Biochemist: The target is a YokE-like PH domain-containing protein from Bacillaceae, or possibly one domain of it: MKANLGTIKEHLNSEEDILSTLYCVISFGYISRSGILAATNKRLLFCSDAMFGKGLKWEFKYTEIEDFSHTDGVVLEMSVIPFIKKITMNHGDDFIVFDNFSSPQNVQSFFKLVQSKQ

The starting design is a 74-residue minibinder: NKREVLKEAIEKVKEAKVLLTIIAAELIAAAGGDVEKKEEIYVTYKKAYALLDDLEDYLEELLEEAEKEEAENQ

This is the structural model for those sequences.
């Protein structure tokens, strides 16, 4: 089951509003999941697709996000793919990457919105 | 036996993830200067890898349940 706005709404607080969303892949450590990334008035939320098991959820408070960046280019082994958009950040000990956006044209505005909440 | 079957399935998923990465890297290298082809391969690779990672996690949950059942039957 693909994650959607309903998936995000299930996890919101009573005073929490969704401001913007991106569908993408989150990667950190040994974890990789497709899902929906939401910027709310309180935090970032990521809710994964639930294709085989239960969906996973991650929360990132705006004050706990460091080095929030929007860049182009990824490396797979020794090859560079220069046009893949990515958002990167540090949260605790994790270096987190969001890429494979279904709507790449919306990434810049999402990024600026999150920056305004830090 | 159930536990052993699940352990083998998990190892096969891990092997599939390694092989998928090798294949994607080789296809991207073979694409040379064709940036659009490299992007297509990468996007497909990331989707496939994420599905296998989801499957691996599910199999780990099933293994944990099987191990509890065996511990209860001591």
């Amino acid at each position: 089951m693909k994650a959607n706005l309903g998936t995000i709404k299930e996890h919101l607080n009573s005073e929490e509003d969704i401001l913007s969303t991106l569908y993408c892949v989150i990667s950190f450590g040994y974890i990789s999941r497709s899902g929906i990334l939401a910027a709310t008035n309180k935090r970032l939320l990521f809710c994964s697709d639930a294709m085989f098991g239960k969906g996973l959820k991650w929360e990132f408070k705006y004050t706990e996000i460091e080095d929030f960046s929007h860049t182009d280019g990824v490396v797979l082994e020794m090859s560079v793919i220069p046009f893949i958009k990515k958002i990167t950040m540090n949260h605790g000990d994790d270096f987190i990457v969001f890429d494979n956006f279904s709507s790449p044209q919306n990434v810049q505005s999402f990024f600026k919105l999150v920056q305004s909440k830090q | 036996n159930k536990r052993e079957v699940l352990k083998e399935a998990i190892e096969k998923v891990k092997e599939a993830k390694v092989l998928l990465t090798i294949i994607a890297a080789e296809l991207i290298a073979a694409a040379g200067g064709d940036v659009e082809k490299k992007e297509e391969i990468y996007v497909t690779y990331k989707k496939a890898y994420a599905l296998l990672d989801d499957l691996e996690d599910y199999l780990e949950e099933l293994l944990e349940e099987a191990e509890k059942e065996e511990a209860e039957n001591q």

How does it sit?

Structural biologist: The structures and effects are all computed, by comparing predicted interfaces, and none is measured. The binder's second helix does most of the work. Its Y42 and K46 meet target strand residue D99, its D53 and D57 form salt bridges with target R33, and its L51, D54, L55 and Y58 gather around target loop residue F52. The first helix adds contacts with target E77 and I81.

Biochemist: Is the A25M+D54L mutant predicted to bind worse than the starting design?

Structural biologist: Yes, far worse. Binder A25 lies against target E77, while binder D54 touches target R33 and F52 and hydrogen-bonds to the M51 backbone. The mutant cannot be placed reliably. Leucine's side chain cannot make that bond, which may matter, but either substitution could be responsible.

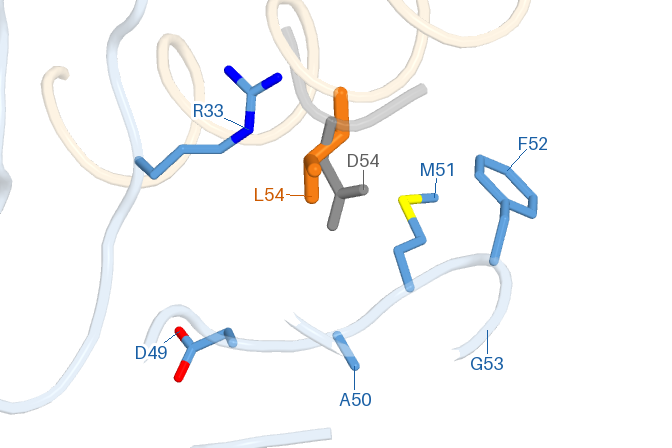
D54L is shown near target R33, M51 and F52, with the old side chain gray, the new one orange and target residues blue. Here and below, any dashes link polar atoms that lie close in one sampled model; only those that persist from model to model count as bonds in the text.

Biochemist: Does predicted binding survive D53V+D54F intact?

Structural biologist: No, it weakens drastically, and no trustworthy arrangement emerges. Binder D53 pairs with target R33 and bonds to the target's S32 backbone. Replacing both aspartates with hydrophobic residues probably leaves those polar groups, and the target's M51 backbone, without partners.

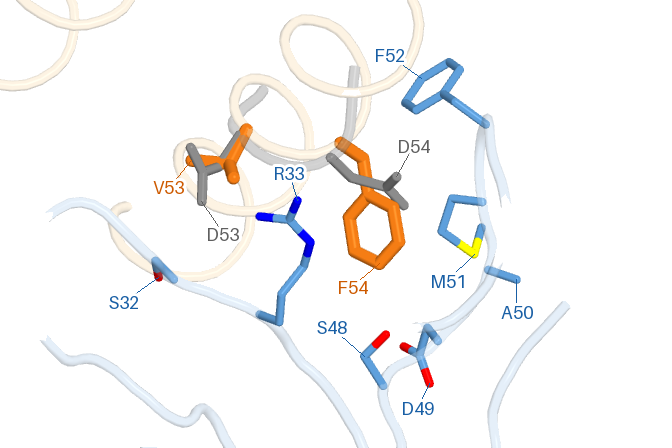
D53V+D54F is overlaid on the earlier design's pose, beside target S32, R33, M51 and F52.

Biochemist: Does D54Y alone strengthen or weaken the modelled complex?

Structural biologist: It weakens it greatly, again leaving the binder's placement uncertain. One change at binder position 54 is therefore enough. I infer that a bulky ring cannot stand in for a carboxylate against the target's M51 backbone. The starting design remains the running best.

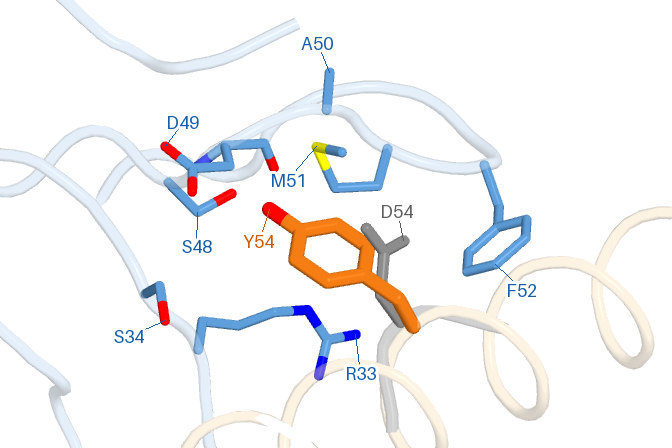
D54Y is superimposed on the earlier design's pose, near target R33, M51 and F52.

Biochemist: Suppose I say K47M+D54E would impair recognition of the target. True?

Structural biologist: Not true; recognition is predicted to improve, and this becomes the running best. Binder K47 only grazes target N100, whereas M47 rests on target S34. Binder E54 keeps the aspartate's contacts, reaches target A50 and adds a hydrogen bond to the target's F52 backbone. Binder V43 also settles against target N100, though binder D53 loses some contact with target R33. The longer acid plausibly suits the loop better, but the two substitutions cannot be credited separately.

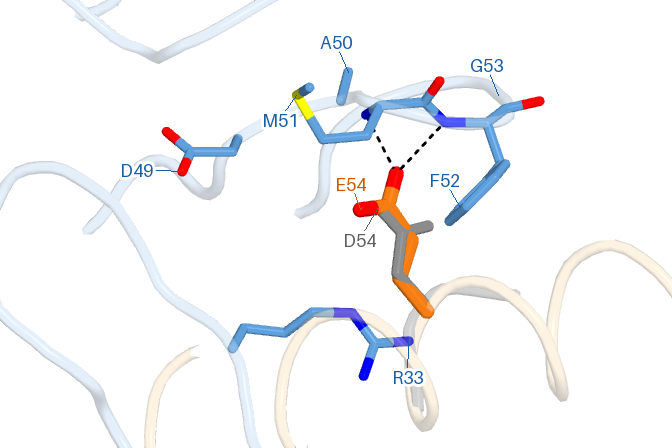
D54E is shown with target R33, A50, M51 and F52.

Biochemist: Is it true that E39S would leave binding unaffected?

Structural biologist: Yes, essentially unaffected in the prediction, so it is not carried forward. Binder E39 leans on target I84, while the shorter serine only skims target I81, F83 and I84. That packing apparently contributes little.

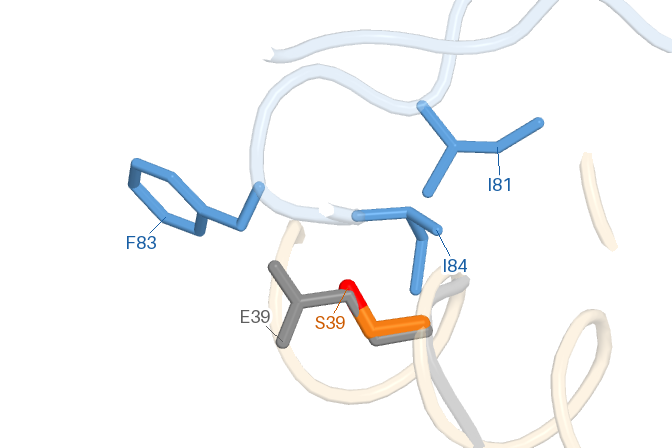
E39S is shown beside target I81, F83 and I84.

Biochemist: Is Y42R+K46R expected to bind worse than the running best?

Structural biologist: Yes, much worse, with no dependable placement. Binder Y42 lies on target V74 and I84 and hydrogen-bonds to D99. Binder K46 touches target V25 and N100, bonds to S27 and forms a salt bridge with D99. Arginine preserves the charge at 46 but may be a poor replacement for a ring among hydrophobic residues at 42, though the pair does not isolate that.

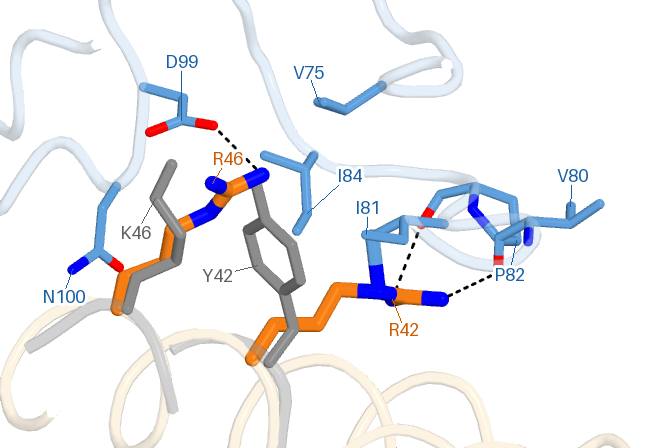
Y42R+K46R is shown with target I81, I84, D99 and N100.

Biochemist: Does modelled binding survive I23S+V43F?

Structural biologist: Yes, and it improves, so both join the running best. Binder position 23 makes no lasting target contact with either residue. Binder F43 lies against target N100 as valine does, and adds a backbone hydrogen bond to it. Binder A25 gains contact with target L76, and binder M47 with target Y23. The ring may help seat the helix, although an indirect effect of the serine is possible.

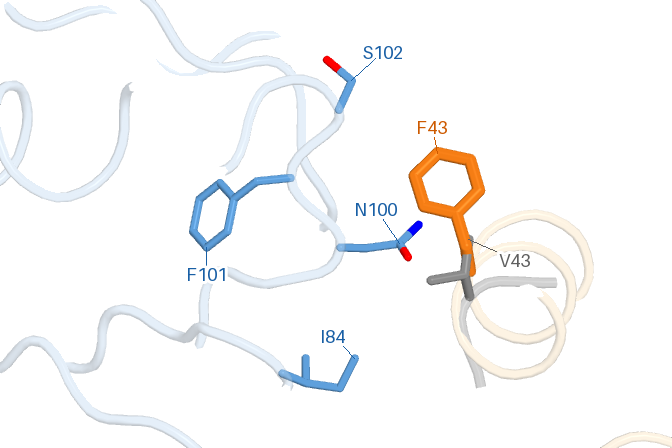
V43F is shown near target I84, N100, F101 and S102.

Biochemist: Does A25N+V35M strengthen or weaken the complex?

Structural biologist: Neither, by prediction, and the running best stands. Binder A25 touches target L76 and E77, while asparagine only brushes E77. Methionine at binder position 35 adds target P82 to valine's contact with F83, but binder T21 and Y45 lose target E77 and L76, respectively. The gains and losses may cancel, or all be minor.

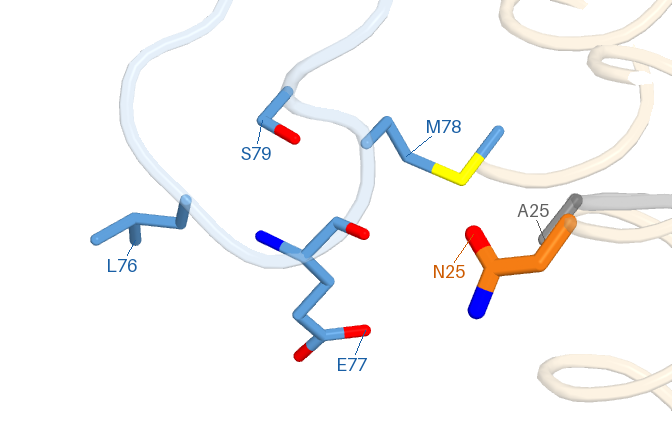
A25N is shown beside target L76, E77, M78 and S79.

Biochemist: E39I+E54F would impair recognition. True?

Structural biologist: True, predicted recognition is severely impaired. Binder I39 keeps the contact with target I84. Binder F54 still touches target R33, A50 and M51, but loses the F52 contact and both hydrogen bonds to the loop backbone. A new salt bridge from binder E61 to target K54 does not rescue it. Given D54Y, I suspect the missing carboxylate at binder position 54.

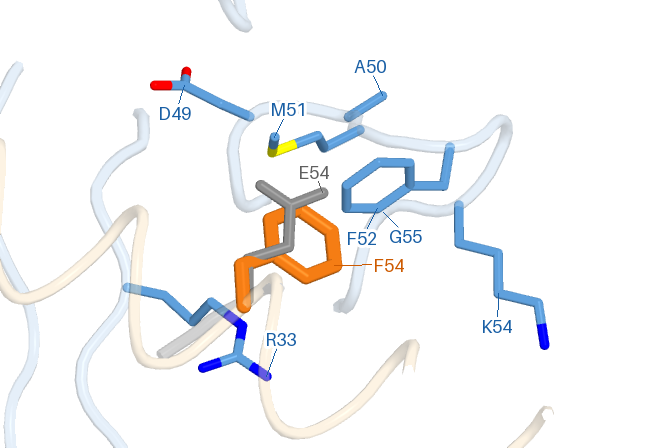
E54F is shown with target R33, A50, M51, F52 and K54.

Biochemist: Would Y49N leave binding unaffected?

Structural biologist: Yes, computed binding is about the same, and tyrosine stays. Binder Y49 rests on target S32, which asparagine hardly reaches, and the backbone bond between binder F43 and target N100 disappears. Neither contact seems essential.

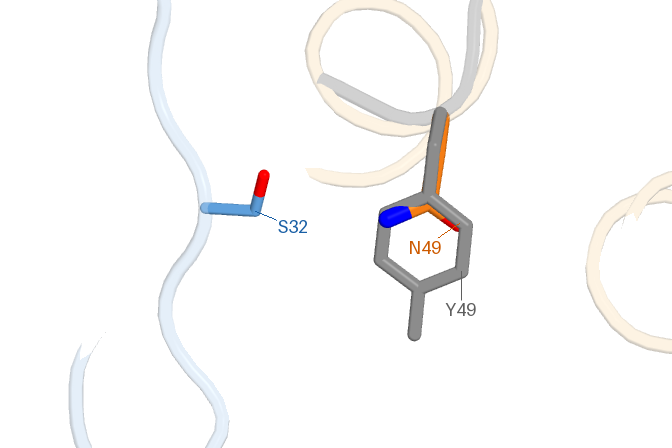
Y49N is shown next to target S32.

Biochemist: Is V35Y+E39A worse at binding than the running best?

Structural biologist: No, it is predicted to be equivalent, and is not kept. Binder Y35 covers target P82 as well as F83, and binder A39 still reaches target I84. Binder K38 gains target I81, while some packing on target L76, E77 and S32 is lost. Extra bulk at 35 brings no evident benefit, and 39 again looks tolerant.

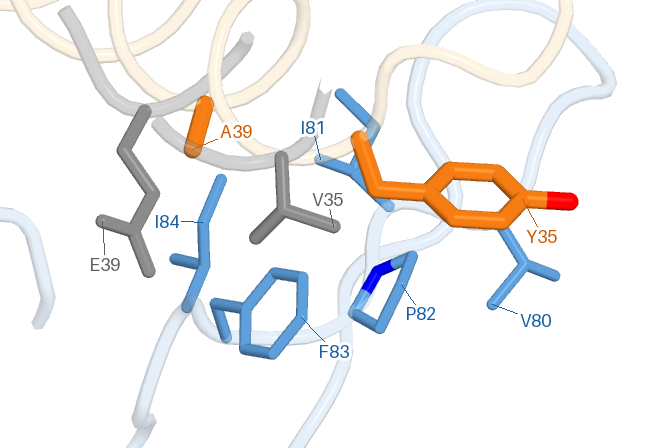
V35Y+E39A is shown along target I81, P82, F83 and I84.

Biochemist: Does binding come through V35K intact?

Structural biologist: Yes, and it is predicted to improve, making this the running best. Valine and lysine both lie against target F83, so the contacts do not explain the gain. Lysine might offer the ring its hydrocarbon stem while keeping its charge in water, but that is conjecture.

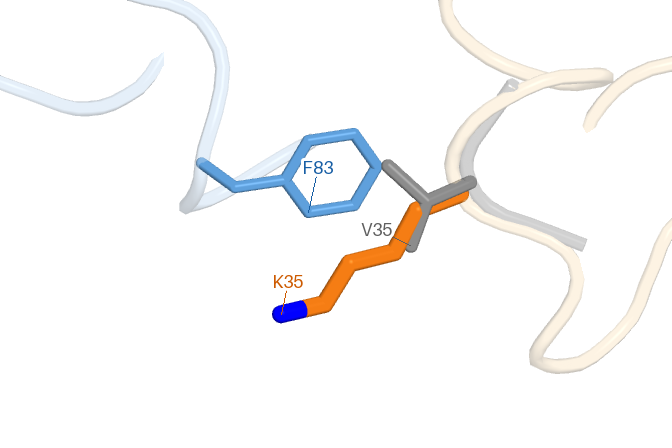
V35K is shown beside target F83.

Biochemist: Does K35L+Y49N strengthen or weaken the predicted complex?

Structural biologist: It weakens it. Binder L35 maintains the contact with target F83, and binder N49 again has little hold on target S32. Since Y49N alone is neutral in the earlier background, losing the lysine is the likelier cause.

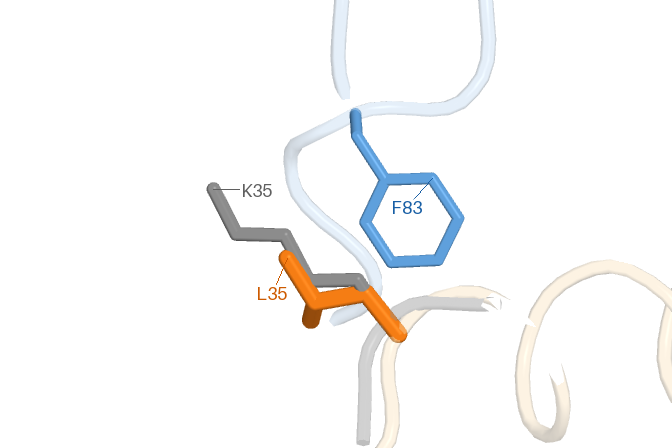
K35L is shown next to target F83.

Biochemist: Would it be true to say A50I+L55I impairs recognition?

Structural biologist: True, and the predicted loss is large. Binder A50 touches just target R33, whereas isoleucine also meets V25, S32 and S34. Binder I55 stays on target F52. Some contacts appear elsewhere, but binder K38 and E39 lose target F83 and I84, respectively, and binder F43 loses its bond to target N100. A branched side chain at 50 may wedge the helix away from the strands, although L55I could contribute.

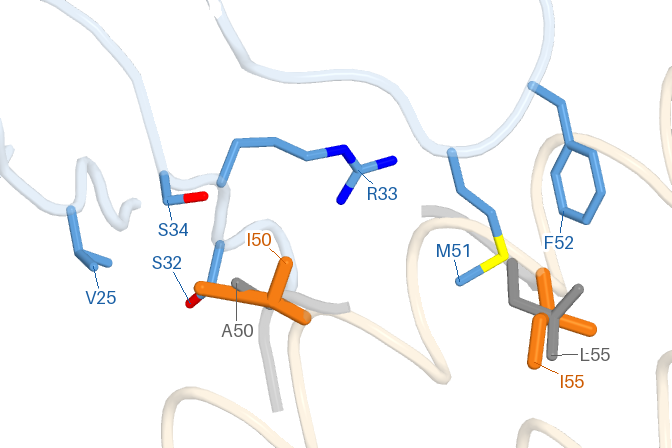
A50I+L55I is shown with target V25, S32, R33, S34 and F52.

Biochemist: Is it true that F43Y+L55F would leave binding unchanged?

Structural biologist: Yes, essentially unchanged as modelled, so neither is adopted. Binder Y43 still lies against target N100, without the backbone bond, and binder F55 takes over leucine's contact with target F52. Both sites seem to have room for these rings.

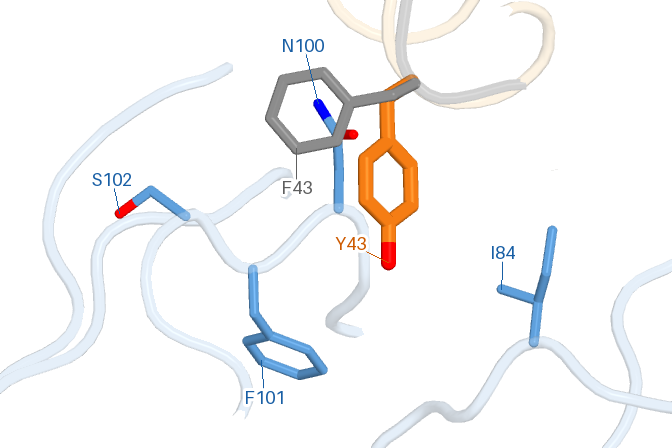
F43Y is shown near target I84, N100, F101 and S102.

Biochemist: Is the T21V mutant a worse binder than the running best?

Structural biologist: No, it is expected to be equivalent, and threonine stays. These similarly shaped residues both touch target E77, suggesting that the hydroxyl matters little.

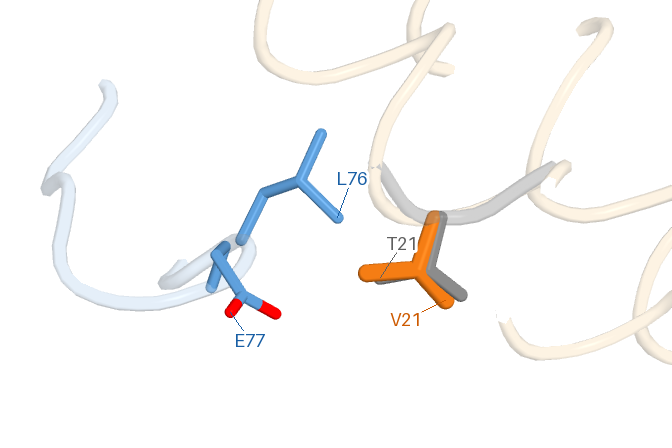
T21V is shown beside target L76 and E77.

Biochemist: Does predicted binding survive K35I+K46R intact?

Structural biologist: No, it weakens. Binder I35 still meets target F83, and binder R46 reproduces lysine's contacts with target V25, S27, D99 and N100. However, binder K38 and E39 both slip off target F83. The parallel with K35L+Y49N points toward position 35, without clearing the arginine.

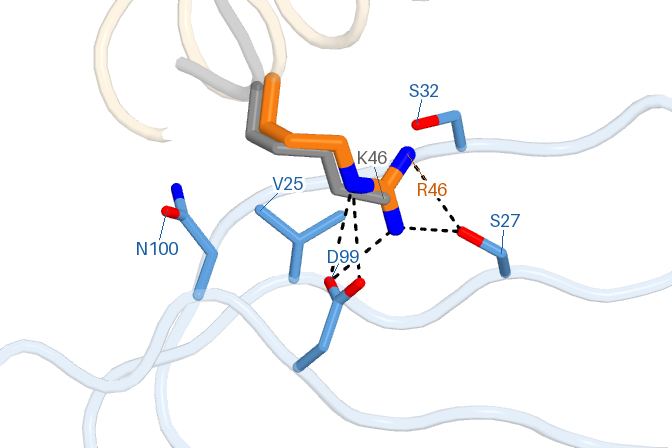
K46R is shown with target V25, S27, D99 and N100.

Biochemist: Does A24L+Y58N strengthen or weaken the complex?

Structural biologist: It weakens the modelled complex sharply. Binder A24 grazes target L76, and leucine finds no stable contact. Binder Y58 lies on target F52, while asparagine scarcely reaches M51 and F52. Binder L55 gains target M51, but binder T21 and A25 lose target E77, and binder K38 loses target F83. Lost aromatic packing, a displaced first helix, or both could explain it.

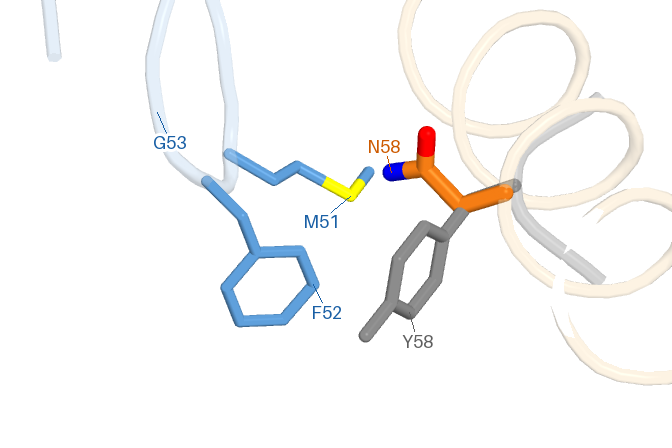
Y58N is shown near target M51, F52 and G53.

Biochemist: Which design comes out best overall?

Structural biologist: The one carrying I23S+V35K+V43F+K47M+D54E. It is predicted to bind far better than the start, with a confidently modelled interface: NKREVLKEAIEKVKEAKVLLTISAAELIAAAGGDKEKKEEIYFTYKMAYALLDELEDYLEELLEEAEKEEAENQ

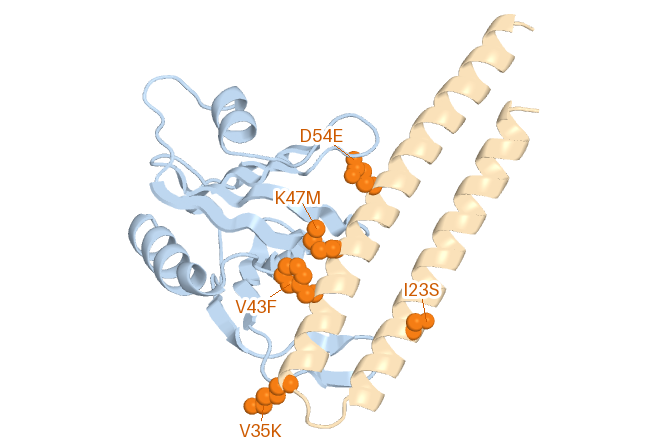
The whole final complex shows the target in pale blue and the binder in pale orange, with side chains that differ from the start as orange spheres.

Biochemist: So what does this target want from a binder?

Structural biologist: The predictions favor a helix that combines polar anchors with hydrophobic packing. The clearest preference is an acid at binder position 54, glutamate in the best design, bonding to the backbone of target M51 and F52. Around it, binder L51, L55 and Y58 cover target F52, while binder D53 and D57 pair with target R33. Binder Y42 and K46 engage target D99. Lysine is favored at binder position 35, as are an aromatic at 43 and methionine at 47, although those two improve the design only within pairs of substitutions. Binder positions 21, 39 and 49 tolerate some change.

The predictions argue against hydrophobic or aromatic residues at 54. From paired substitutions, they also caution against losing the acid at 53, removing the rings at 42 or 58, or enlarging the alanines at 24 or 50. More contacts alone do not ensure better predicted binding.